The surface this nanobody covered was a stretch of helix and the loop following it, in the ARID domain of Sol1, a SWI/SNF chromatin-remodeling subunit from Schizosaccharomyces pombe. All the structures and binding outcomes here were computed, not measured.

Here is the target: AASFDKFMVSLISFMEKRGTPIKSYPQINNTPINLMMLYALVMRAGGSRQVSAHNFWPKISASLGFPSPDAISLLIQYYNSYLLPYEEAWL

And the starting nanobody: QLQLVESGGGLVQAGGSLRLSCTASGSYFAIGWFRQGPGKEREFVAVISSSGGSTYYVDSVKGRFTISRDNAKNTLYLQMNSLKSEDTAVYYCAAIKSRWGLYFDYWGKGTRVTVSS

Here is the predicted structure of the unmutated complex.
Amino acid sequence: AASFDKFMVSLISFMEKRGTPIKSYPQINNTPINLMMLYALVMRAGGSRQVSAHNFWPKISASLGFPSPDAISLLIQYYNSYLLPYEEAWL
Amino acid sequence: QLQLVESGGGLVQAGGSLRLSCTASGSYFAIGWFRQGPGKEREFVAVISSSGGSTYYVDSVKGRFTISRDNAKNTLYLQMNSLKSEDTAVYYCAAIKSRWGLYFDYWGKGTRVTVSS
Repeated sequence: AASFDKFMVSLISFMEKRGTPIKSYPQINNTPINLMMLYALVMRAGGSRQVSAHNFWPKISASLGFPSPDAISLLIQYYNSYLLPYEEAWL
Repeated sequence: QLQLVESGGGLVQAGGSLRLSCTASGSYFAIGWFRQGPGKEREFVAVISSSGGSTYYVDSVKGRFTISRDNAKNTLYLQMNSLKSEDTAVYYCAAIKSRWGLYFDYWGKGTRVTVSS
């Protein structure tokens, strides 16, 4: 959709400006993570600090189609690498 | 196979203007410009989505450079105004082929821009 494309171009350009370019699309078990939805779910919950403090990561991971406990830690790693700098710049 | 061919580079005096072009042989998700100055790493300059509705620039060129597209010619432009010696670089056209790719996988050979003081 147009909103996903706009989000992705914004994220890519932000990371390029930052000097930390994205080099590959993140995936879990060969399934691409919907980065726009991941960001939206985290921000709806009040940001990554709030998600971690209240242990919302399992619910977010399941909502994205990754219910396995093994996937949760990978999801958090991908958030911190690809989206956390973007979240922090939101202010 | 997406091919990108740049043109329009040259020698220009500081304060002058130059327009770069990049012709693409196929479709893409986003296309933009990078540059590499003498002794420097390649840096992002500007990007535009294939729909043309989203543009982004590095801060050092905001207000001076304009990225645009001509859909009929499948051609990307970079209008560079108020040029400075710091803008001297080889300028590369680069494209992101797939919306599921997050990086520029296709690159042109570059076009040289020299800004004399």

Numbering runs sequentially along each chain, without an antibody scheme. Each mutant was made from the best design so far and compared with it, and only improvements were kept.

Let's begin in the binder's CDR3 loop with Y103K, which was predicted to be tolerated, changing little. Tyrosine had rested against the target's Lys23 and Ser24, while lysine kept only Lys23. The ring seemed dispensable in this setting.

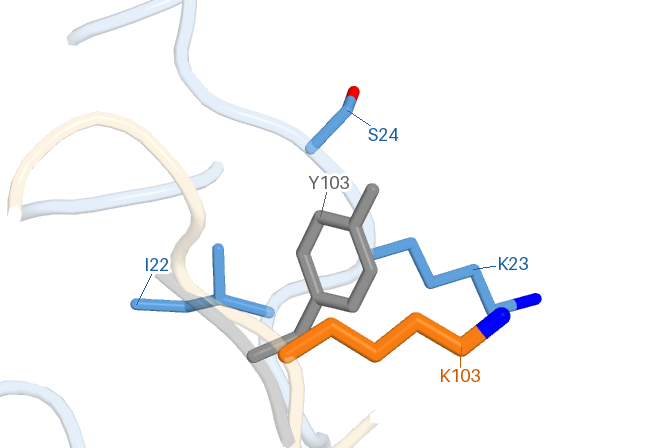
Y103K, with the old side chain gray, the new one orange, and target Ile22, Lys23 and Ser24 blue. These views use one predicted model apiece and draw its polar contacts as dashes; the text follows the consensus of the predictions, so the two can differ.

S54E+W100I, spanning CDR2 and CDR3, was also predicted to be tolerated. Glu54 formed a salt bridge with the target's Lys6, which serine had only grazed. Trp100 had lain against target Phe4, Tyr25 and Pro32, whereas the smaller isoleucine hardly reached Tyr25. A gain and a loss may have cancelled.

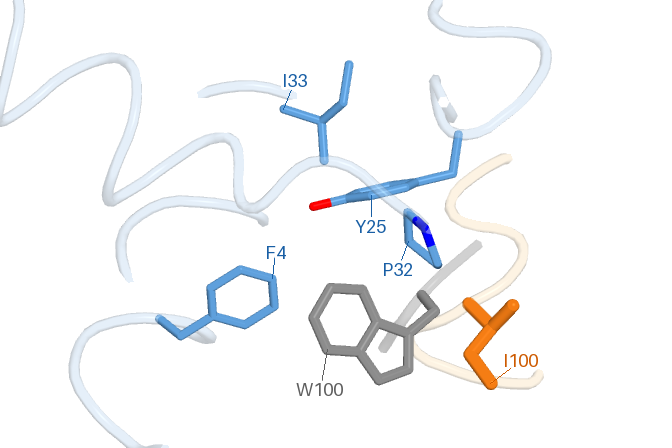
W100I beside target Phe4, Tyr25 and Pro32.

Next came R99K+G101T in CDR3, predicted to be advantageous. Position 99 traded a salt bridge with the target's Asp5 for packing against its Phe4, and threonine, like glycine, merely brushed its Ile12. These contacts didn't clearly explain the gain or single out either mutation. Both were carried forward.

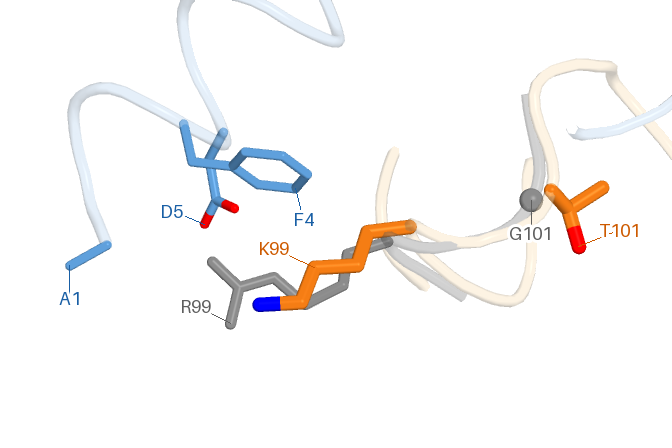
R99K+G101T with target Ala1, Phe4 and Asp5.

Y103W was predicted to be severely damaging. Tyrosine had fitted against the target's Lys23 and Ser24, but with tryptophan the binder could not be placed reliably. Since lysine had been accepted earlier, rigid bulk may have been the trouble.

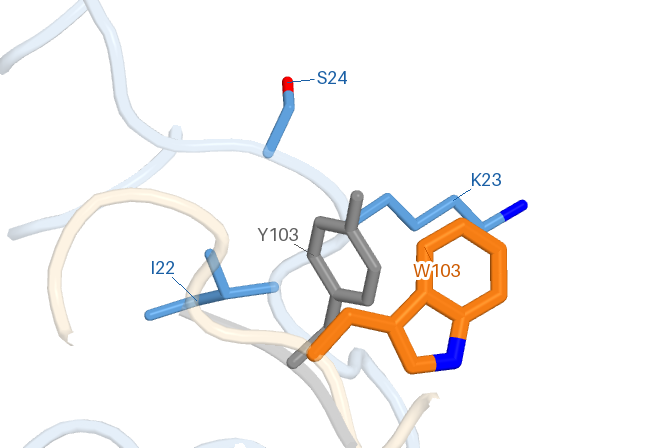
Y103W near target Ile22, Lys23 and Ser24.

What about K99I+W100I? This pair, too, was predicted to be very damaging. Both original residues had touched the target's Phe4, the tryptophan also its Tyr25 and Pro32, and no dependable arrangement emerged without them. Perhaps adjacent short, branched side chains couldn't cover that patch.

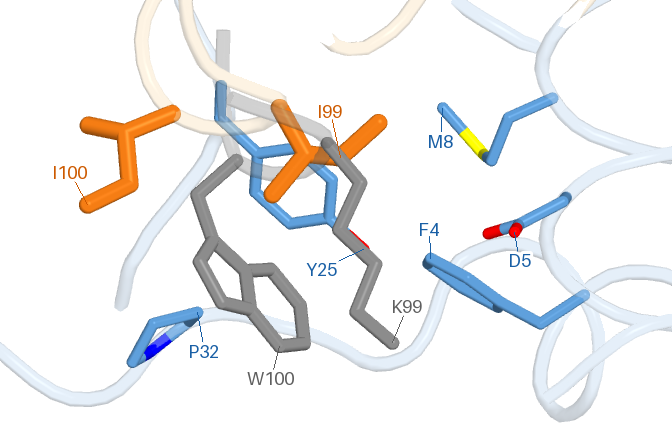
K99I+W100I with target Phe4, Asp5, Tyr25 and Pro32.

Over in CDR1, the prediction for F29I was strongly damaging. Phenylalanine had covered Asp5, Met8 and Val9 on the target helix, and isoleucine left the binder's position uncertain. That suggested a need for the ring's broad face, beyond simple hydrophobicity.

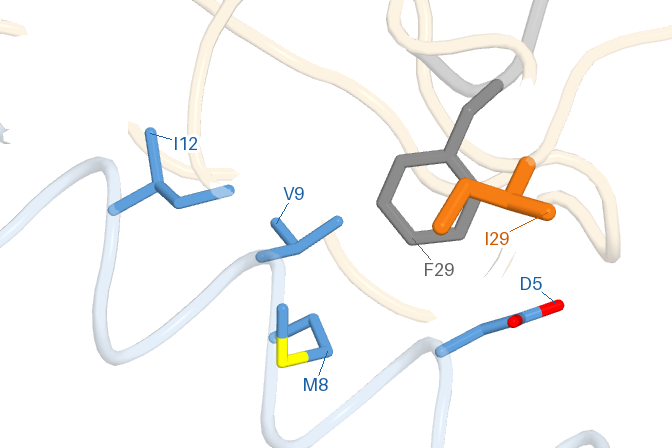
F29I beside target Asp5, Met8 and Val9.

Back in CDR3, L102M+Y103D was predicted to be tolerated. Methionine kept leucine's hydrophobic contacts with target Met8, Ile12, Ile22 and Tyr25, exchanging Tyr82 for Leu35. Aspartate gave up the target's Ser24 but paired with its positively charged Lys23, and binder Lys99 bridged to target Asp5. The new salt bridges brought no net benefit.

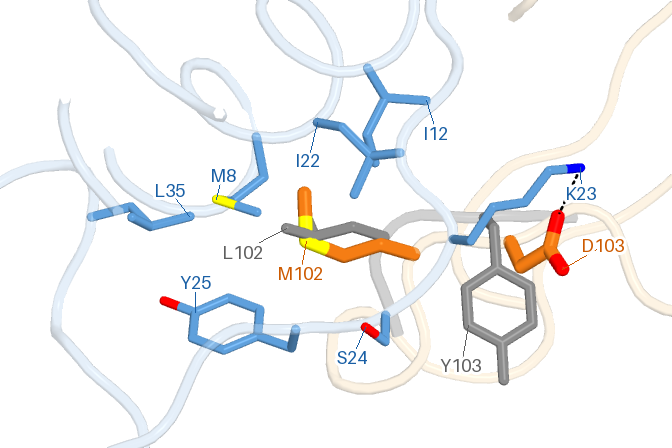
L102M+Y103D among target Met8, Ile12, Ile22, Lys23 and Tyr25.

Y56K+K99I was predicted to be damaging. At the edge of CDR2, Tyr56 had spanned target Val9, Ser10 and Ser13, but lysine held only Ser10. Ile99 kept target Phe4 and added Tyr25. Elsewhere, despite some new contacts, binder Phe29 lost target Asp5 and Val9, and binder Phe44 lost target Glu16. Disturbed packing along the helix may have been the cost, from either mutation or both.

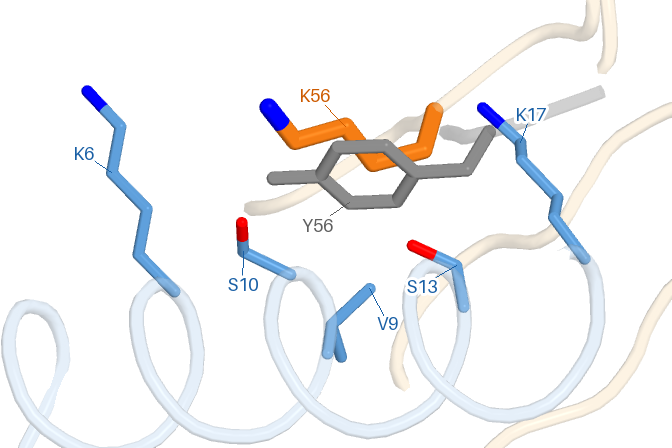
Y56K with target Val9, Ser10 and Ser13.

With S54Q, the change was predicted to be tolerated. The longer glutamine reached the target's Lys6 and hydrogen-bonded to its backbone, while CDR3 lost touch with target Pro32 and Tyr82. Once again, engaging Lys6 came with no overall gain.

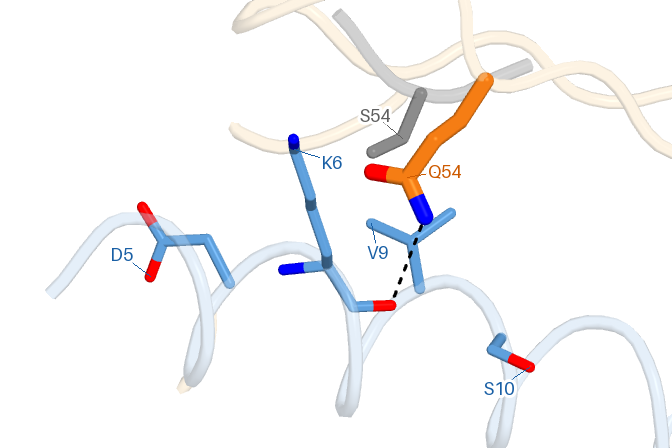
S54Q near target Lys6 and Val9.

Then came L102V, predicted to be advantageous. The smaller valine kept target Ile12, Ile22 and Tyr25, released Met8 and Tyr82, and picked up Ser24, while binder Lys99 paired with target Asp5. A side chain shorter than leucine or methionine may have eased crowding here. Valine was carried forward.

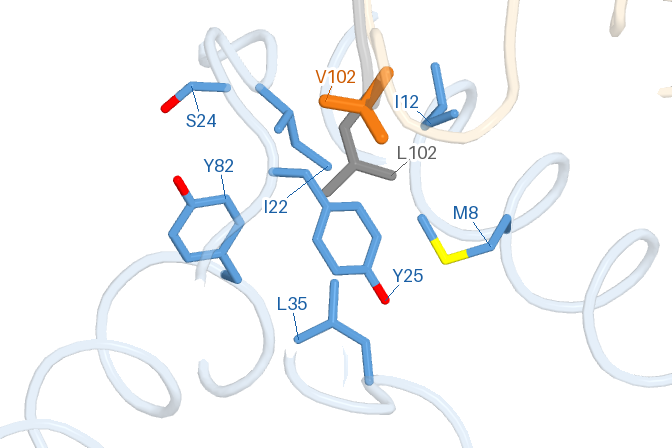
L102V among target Met8, Ile12, Ile22, Ser24 and Tyr25.

For Y56S, the predicted effect was slightly advantageous. Tyrosine's packing on the helix gave way to hydrogen bonds with the target's Ser13 and Lys17, although binder Lys99 lost its salt bridge. A small hydroxyl plausibly suited this polar spot better than a ring or a positive charge. Serine joined the best design so far.

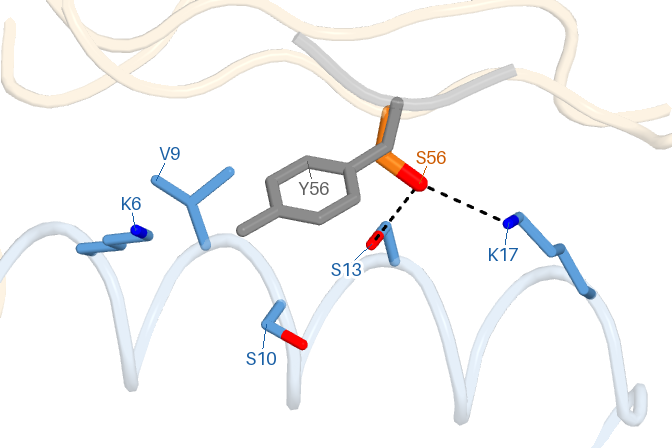
Y56S beside target Ser10, Ser13 and Lys17.

V47Y+V102S was predicted to be highly damaging. Val47, at the start of CDR2, had only skimmed target Val9 and Ser13, while Val102 had nestled between the target's helix and loop. The mutant gave no trustworthy complex, so crowding by tyrosine couldn't be told apart from lost packing at serine.

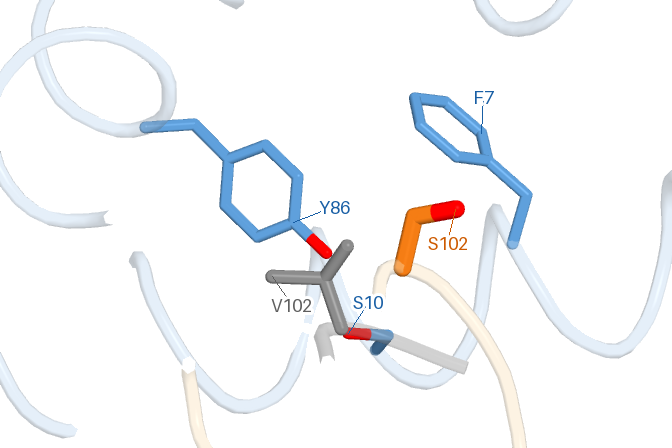
V102S, with the old binder laid onto the new pose, and target Phe7, Ser10 and Tyr86.

A30L+V102Q, pairing CDR1 with CDR3, was predicted to be advantageous. Alanine had scarcely reached the target's Val9, whereas leucine packed against both Val9 and Ile12. Glutamine surrendered valine's packing and only brushed target Lys23 and Ser24, while binder Thr101 gained a backbone hydrogen bond with target Tyr25 and the Lys99 salt bridge returned. Better hydrophobic coverage and a resettled CDR3 may both have helped, but neither mutation was tested alone. Both were kept.

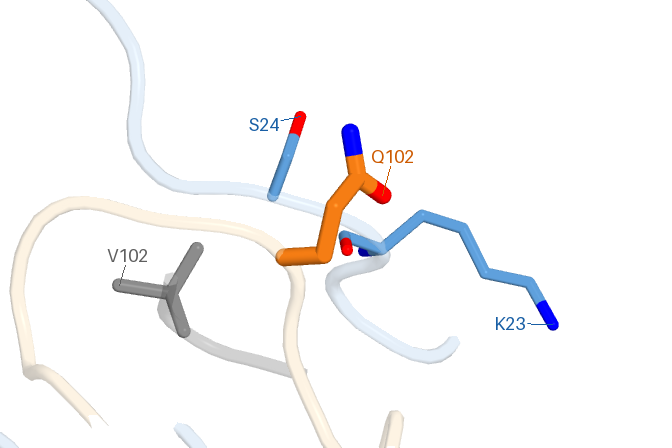
V102Q, with the old binder laid onto the new pose, and target Lys23 and Ser24.

On this background, Y103D was predicted to be severely damaging. By now Tyr103 lay against target Met8, Ile12, Ile22, Lys23 and Tyr25, with a backbone hydrogen bond to Lys23. Aspartate kept only Lys23, through packing and a salt bridge. Why had it been tolerated alongside Met102? Probably because position 102 then filled the hydrophobic patch, a job that tyrosine had since inherited.

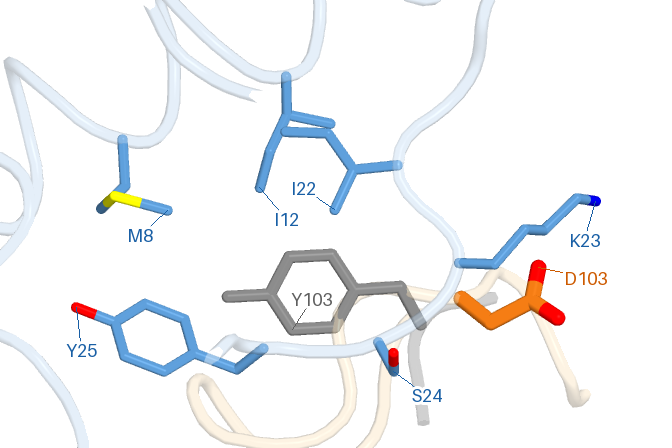
Y103D among target Met8, Ile12, Ile22, Lys23 and Tyr25.

The best design overall therefore carried A30L+Y56S+R99K+G101T+L102Q, and its predicted binding was far better than the start's. Here is its sequence: QLQLVESGGGLVQAGGSLRLSCTASGSYFLIGWFRQGPGKEREFVAVISSSGGSTSYVDSVKGRFTISRDNAKNTLYLQMNSLKSEDTAVYYCAAIKSKWTQYFDYWGKGTRVTVSS

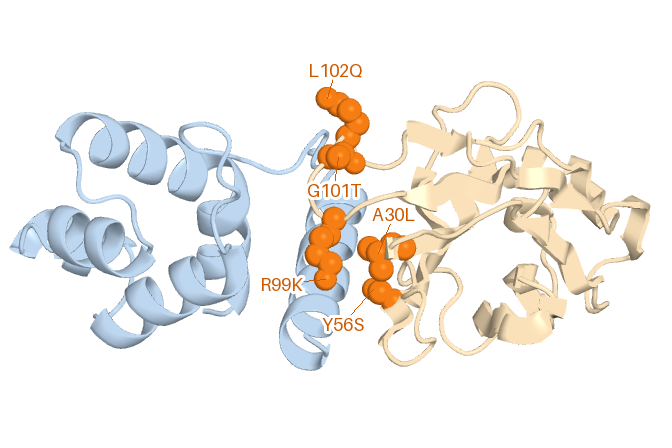
The whole final complex, with the target pale blue, the binder pale orange, and side chains differing from the start as orange spheres.

So what did this target want? Along its helix, the predictions favored an aromatic ring at binder position 29, against target Asp5 and Met8, and, modestly, a small hydrogen-bonding residue at 56. The best design also set Leu30 against target Val9 and Ile12, and its own Phe34, Phe44 and Phe104, never varied, around target Glu16.

In CDR3, they favored Lys99 and Trp100 over the target's Phe4, backbone hydrogen bonds from 101 and 103 to the target loop, and a hydrophobic side chain on target Ile12, Ile22 and Tyr25, supplied by either position 102 or Tyr103. They argued against losing the ring at 29, putting isoleucine at both 99 and 100, enlarging 103 to tryptophan, and the pairs Y56K+K99I and V47Y+V102S. And they gave no support to trading hydrophobic packing on that patch for a salt bridge.